User: The target is bis(5'-nucleosyl)-tetraphosphatase [asymmetrical].

Target sequence: MTREHSAGAVIYRVENGQLKFLILKYGLGHWDFPKGNVEKGESEIETVKREIEEETGIKDIEIIGGFKESVGYYYRMHGKLIYKTVNYYLAKTQQKDVRLSYEHEDYAWVTLDEALKYLKHKNSINVLTKAYTFLKTNLGDFK

Starting minibinder: DEEKEERELLEIADELLEAQGWPESQKEKLAELYRLYVEAEKYGATKENLESAQQSFQDLAEEKGFEEAAKIMLKEAKKLVELYKALQ

Expert: All structures and binding outcomes here are computer predictions, not measurements.

User: Binder Glu51, in helix 3, packs against the target's Tyr73, Tyr75 and Lys84, hydrogen-bonding to Tyr73 and forming a salt bridge with Lys84. It also lies near the target's like-charged Glu4. Sort Glu51Asp into one of three bins: stronger binder, weaker binder, or no change.

Expert: A far weaker binder, by prediction, so the starting design remains the parent. The mutant has no reliable bound arrangement. Aspartate keeps the charge but is one carbon shorter, which suggests that reach matters here.

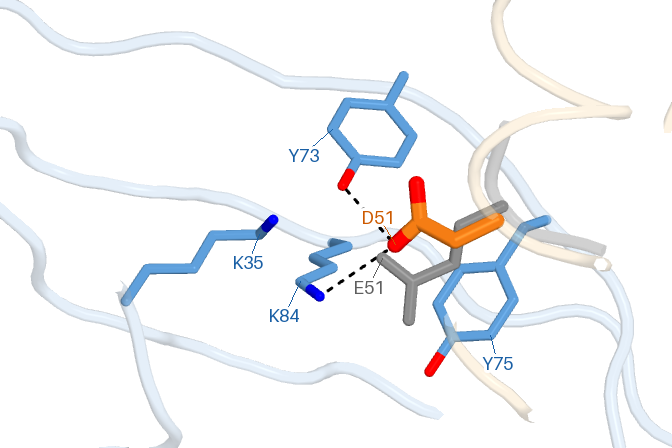
Glu51Asp, with the old side chain gray, the new one orange, and target Lys35, Tyr73, Tyr75 and Lys84 blue. Throughout, dashed lines are the polar contacts of just the one model drawn; some don't hold up in repeat predictions, and the text doesn't count them.

User: Glu51Phe/Asp59Gln changes that glutamate along with helix 3's Asp59, which touches target Lys122 and hydrogen-bonds to its backbone. Does this make a weaker binder?

Expert: Yes, it is predicted to be far weaker and is dropped. Its placement on the target is uncertain. A bulky ring without hydrogen-bonding groups may suit position 51 poorly, but either mutation could be responsible.

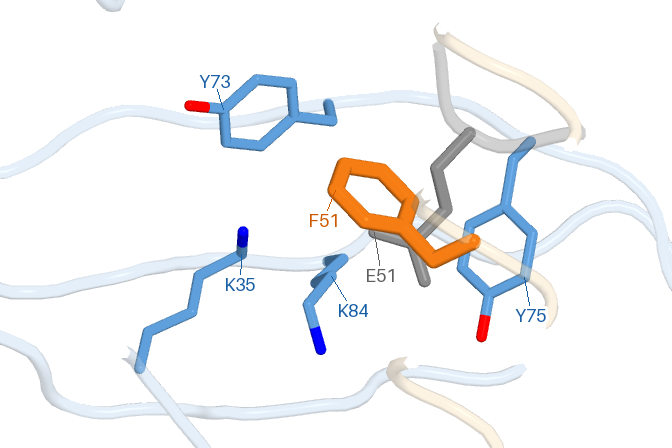
Glu51Phe beside target Lys35, Tyr73, Tyr75 and Lys84.

User: How would you describe the impact of Glu51Gln, at that same site by the target's tyrosines and Lys84?

Expert: Negligible, as modelled, so the parent stays. Glutamine still packs against target Tyr73, Tyr75 and Lys84, and now hydrogen-bonds to Tyr75. Losing the salt bridge may be offset by relieving repulsion from target Glu4. Set beside aspartate, this suggests that length and hydrogen bonding matter more than charge.

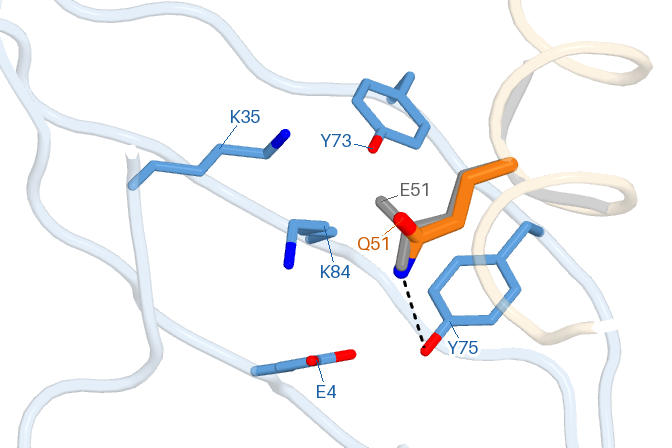
Glu51Gln among target Glu4, Lys35, Tyr73, Tyr75 and Lys84.

User: Binder Tyr84, in helix 4, rests against target Leu28. Is Tyr84Arg stronger, weaker or unchanged?

Expert: Weaker in the prediction, so tyrosine stays. Arginine makes no lasting target contact, probably because its charged tip is a poor partner for leucine.

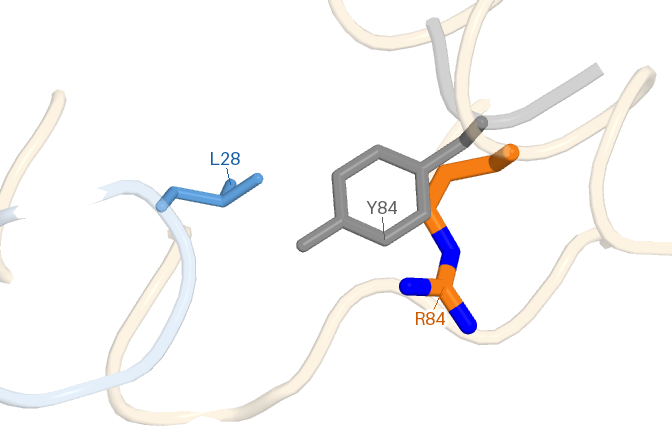
Tyr84Arg beside target Leu28.

User: Binder Glu41, in helix 2, forms a salt bridge with target Arg76, touches Met77 and hydrogen-bonds to His78. I wonder whether Glu41Lys weakens binding.

Expert: Yes, predicted binding falls sharply, and the parent keeps glutamate. No dependable complex emerges. Reversing the charge likely turns attraction to target Arg76 into repulsion, and it also removes a hydrogen-bond acceptor.

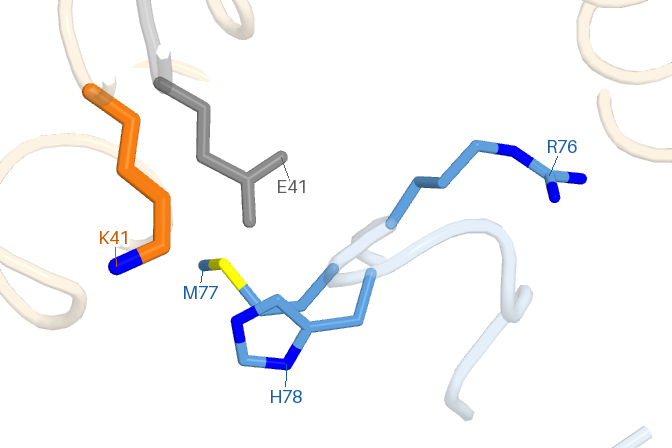
Glu41Lys with target Arg76, Met77 and His78.

User: Binder Leu50, in helix 3, lies against target Met77. What impact does Leu50Met have?

Expert: Positive, by prediction, and this mutant becomes the parent. Methionine keeps the Met77 contact, while binder Glu41 gains packing against target His78 and a hydrogen bond to its backbone. The flexible, unbranched side chain may let that target loop settle closer.

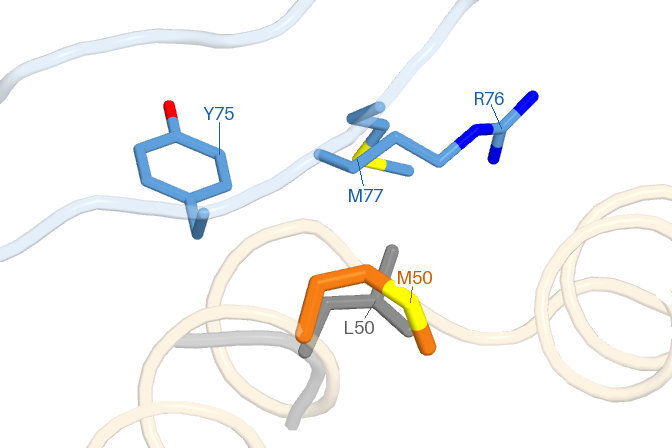
Leu50Met near target Tyr75, Arg76 and Met77.

User: Binder Leu9, in helix 1, has no persistent target contact. Which bin fits Leu9Ile?

Expert: No predicted change, so leucine stays. Isoleucine also sits apart from the target, which probably explains the tolerance. Binder Lys47 loses its contact with target Met77 at no apparent cost.

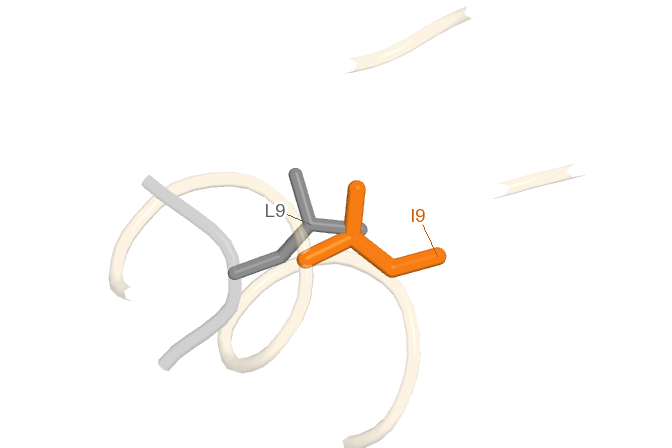
Leu9Ile, with no target residue near enough to show.

User: Binder Gln55, in helix 3, packs against target Tyr73 and His121 and hydrogen-bonds to Asn123. Is Gln55Met a weaker binder?

Expert: Yes, it is expected to be weaker and is not kept. Methionine preserves the packing but loses the hydrogen bond, so the amide likely matters. Binder Ile12 also loses contact with target Lys80 and Leu81.

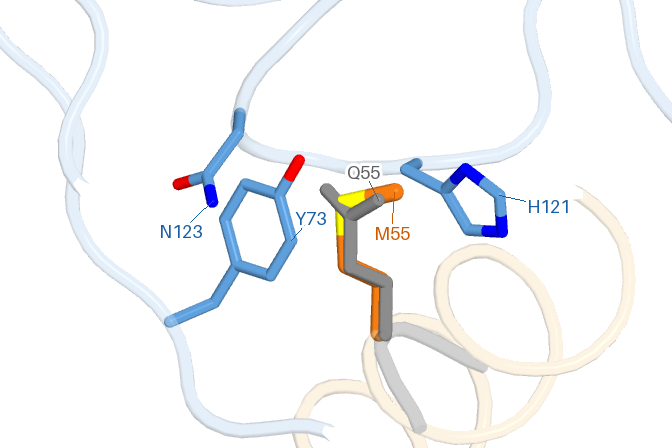
Gln55Met with target Tyr73, His121 and Asn123.

User: Binder Leu87, in helix 4, makes no stable contact with the target. How would you describe the effect of Leu87Lys?

Expert: Negligible in the prediction, leaving the parent as it is. Lysine does not engage the target either, so its charge presumably faces solvent.

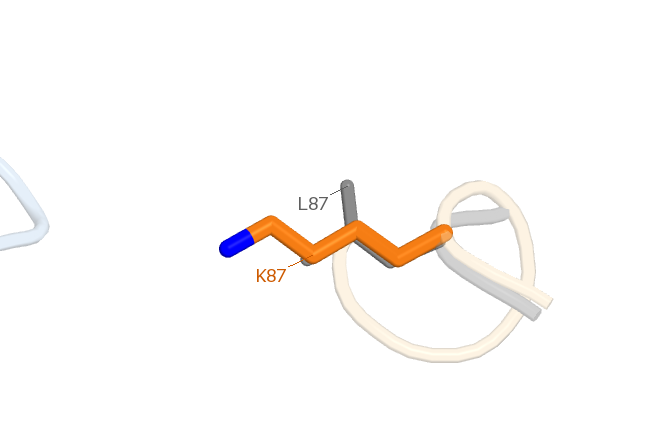
Leu87Lys, with no target residue close enough to draw.

User: Binder Ile12, in helix 1, sits against target Arg76, Gly79, Lys80 and Leu81. Where does Ile12Met fall: stronger, weaker or no change?

Expert: No change is predicted, and it is not adopted. Methionine touches target Arg76 and Gly79, and its backbone hydrogen-bonds to Arg76. That arginine's salt bridge moves from binder Glu41 to Glu15, while binder Leu16 and Lys47 lose contact with target Leu81 and Met77, respectively. The gains and losses may cancel.

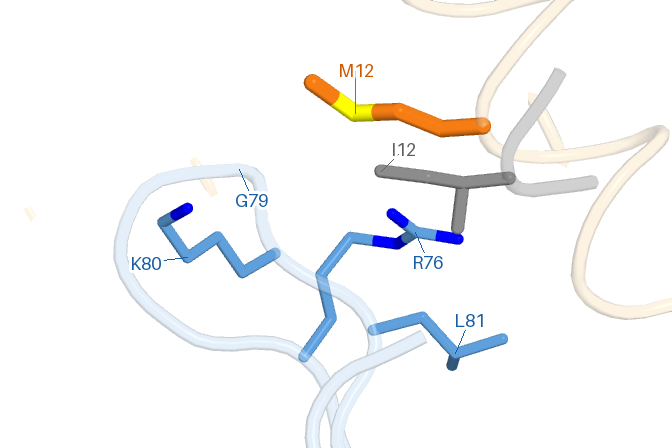
Ile12Met beside target Arg76, Gly79, Lys80 and Leu81.

User: Might Ile12Ser, facing the same stretch of target, make a weaker binder?

Expert: Not weaker; predicted stronger, in fact, and it becomes the parent, retaining Leu50Met. Serine touches target Arg76 and hydrogen-bonds to it. A small polar group may suit that arginine better than isoleucine or methionine does. The contacts explain this only partly, since binder Glu41 loses its salt bridge, and binder Leu16 and Met50 lose their packing on target Leu81 and Met77.

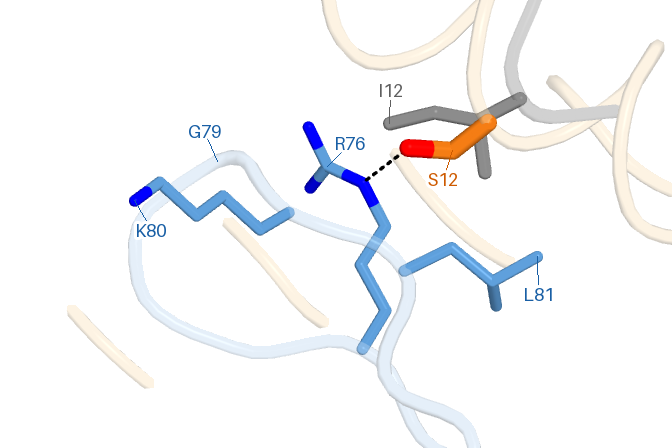
Ile12Ser beside target Arg76, Gly79, Lys80 and Leu81.

User: Returning to binder Tyr84, against target Leu28, what is the impact of Tyr84Val?

Expert: Negligible, as computed, so tyrosine remains. Valine only grazes Leu28, and binder Met50 regains contact with target Met77. Given the arginine result, this site may need an uncharged, fairly hydrophobic residue more than it needs a ring.

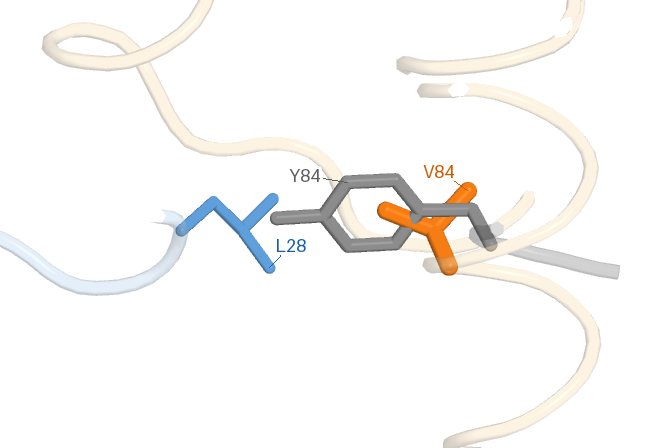
Tyr84Val near target Leu28.

User: Binder Glu5, in helix 1, just brushes target Arg76. Which bin does Glu5Tyr belong in?

Expert: No change in predicted binding, and the parent stands. Tyrosine finds no lasting partner, suggesting a peripheral position. Binder Glu41 loses its packing and backbone hydrogen bond with target His78, without an evident penalty.

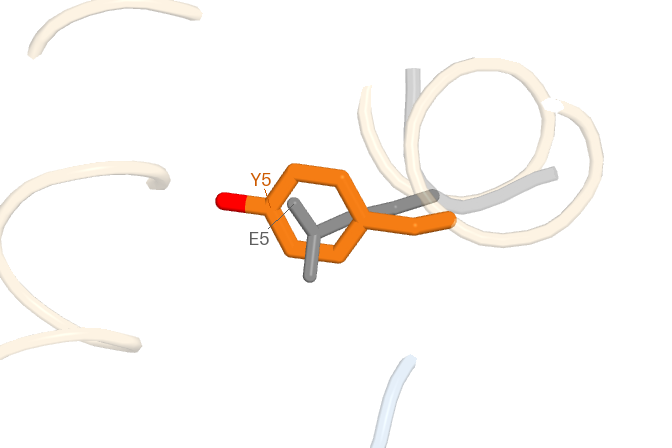
Glu5Tyr, with no target residue within drawing range.

User: In the parent, helix 3's Gln58 only skims target Tyr73. Does Gln58Phe weaken binding?

Expert: Not weaker, just equivalent in the prediction, so glutamine stays. The ring packs against target Tyr74, but that may only repay the cost of replacing a polar group.

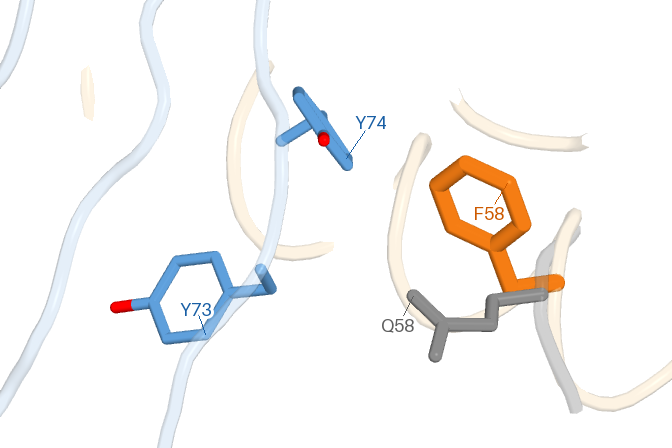
Gln58Phe with target Tyr73 and Tyr74.

User: Binder Ala19, in helix 1, touches target Tyr74. How would you describe the impact of Ala19Ser?

Expert: Negligible, as modelled, and alanine is retained. Serine keeps the same contact, probably because it is similarly small.

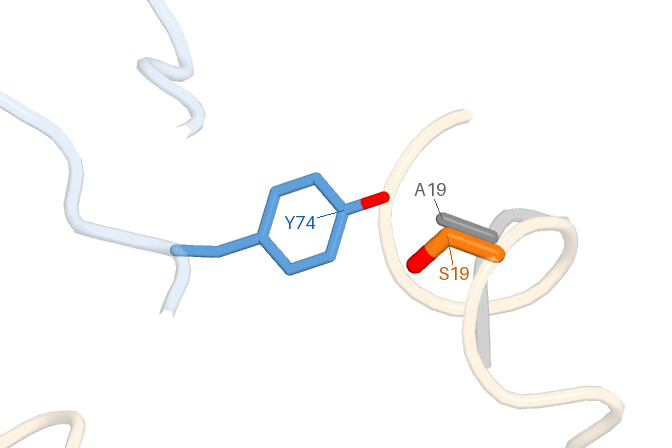
Ala19Ser beside target Tyr74.

User: In binder helix 3, Lys47 forms a salt bridge with target Glu4, packs against Tyr75 and Met77, and lies near the target's like-charged Lys84. Binder Gln54 rests on target Tyr74 and Tyr75. Sort Lys47Ser/Gln54Gly: stronger, weaker or no change?

Expert: A stronger binder, by prediction, and the new parent. Ser47 only grazes target Tyr75 and Met77, as Gly54 does Tyr74. Binder Met50 regains target Met77, while binder Glu41 loses packing and a hydrogen bond with target His78, though it still bonds to that backbone. Smaller residues may ease crowding or repulsion from target Lys84, but neither mutation can be credited alone.

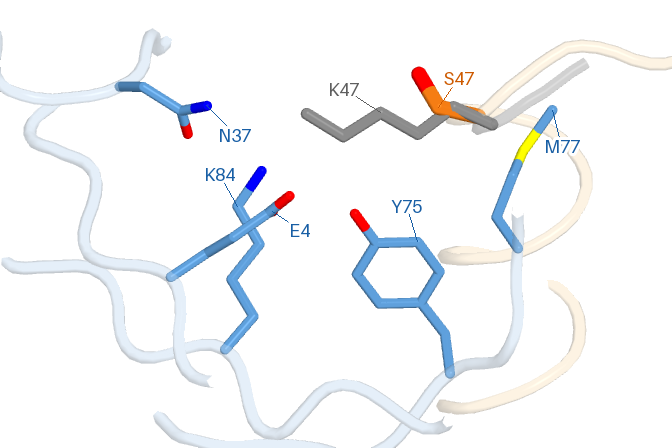
Lys47Ser with target Glu4, Asn37, Tyr75, Met77 and Lys84.

User: Which design ranks best overall?

Expert: Ile12Ser/Lys47Ser/Leu50Met/Gln54Gly, which is predicted to bind far better than the start and has a confidently modelled interface.

Its sequence: DEEKEERELLESADELLEAQGWPESQKEKLAELYRLYVEAEKYGATSENMESAGQSFQDLAEEKGFEEAAKIMLKEAKKLVELYKALQ

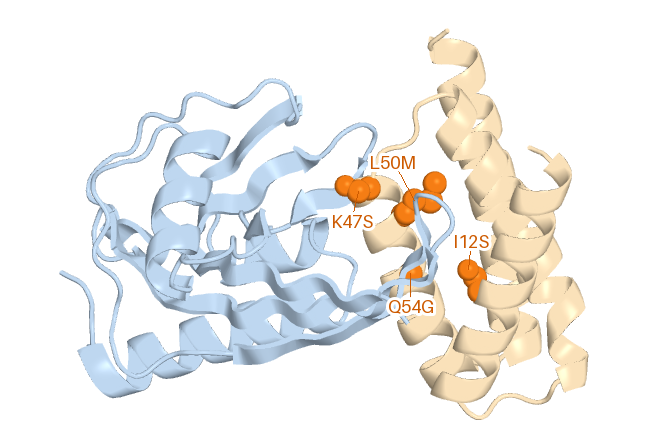
The whole final complex, with the target pale blue, the binder pale orange, and side chains that differ from the start as orange spheres.

User: What does this target want from a binder?

Expert: The predictions favor an interface centered on binder helix 3. Position 51 does best with glutamate or glutamine reaching target Tyr73, Tyr75 and Lys84, and position 55 with an amide for target Asn123. Methionine is preferred to leucine at 50, against target Met77, and small residues are favored at 47 and 54 as a pair. Binder Ser52 also meets target His121, and binder Asp59 and Glu62 meet target Lys122, though their individual contributions are untested.

Around that helix, the predictions favor glutamate at binder position 41 by target Met77 and His78, serine at 12 by target Arg76, and tyrosine or valine at 84 by target Leu28. They disfavor shortening binder residue 51, placing positive charge at 41 or 84, and trading the amide at 55 for packing alone. Substitutions away from the interface bring no predicted gain, and additional contacts do not reliably bring one either.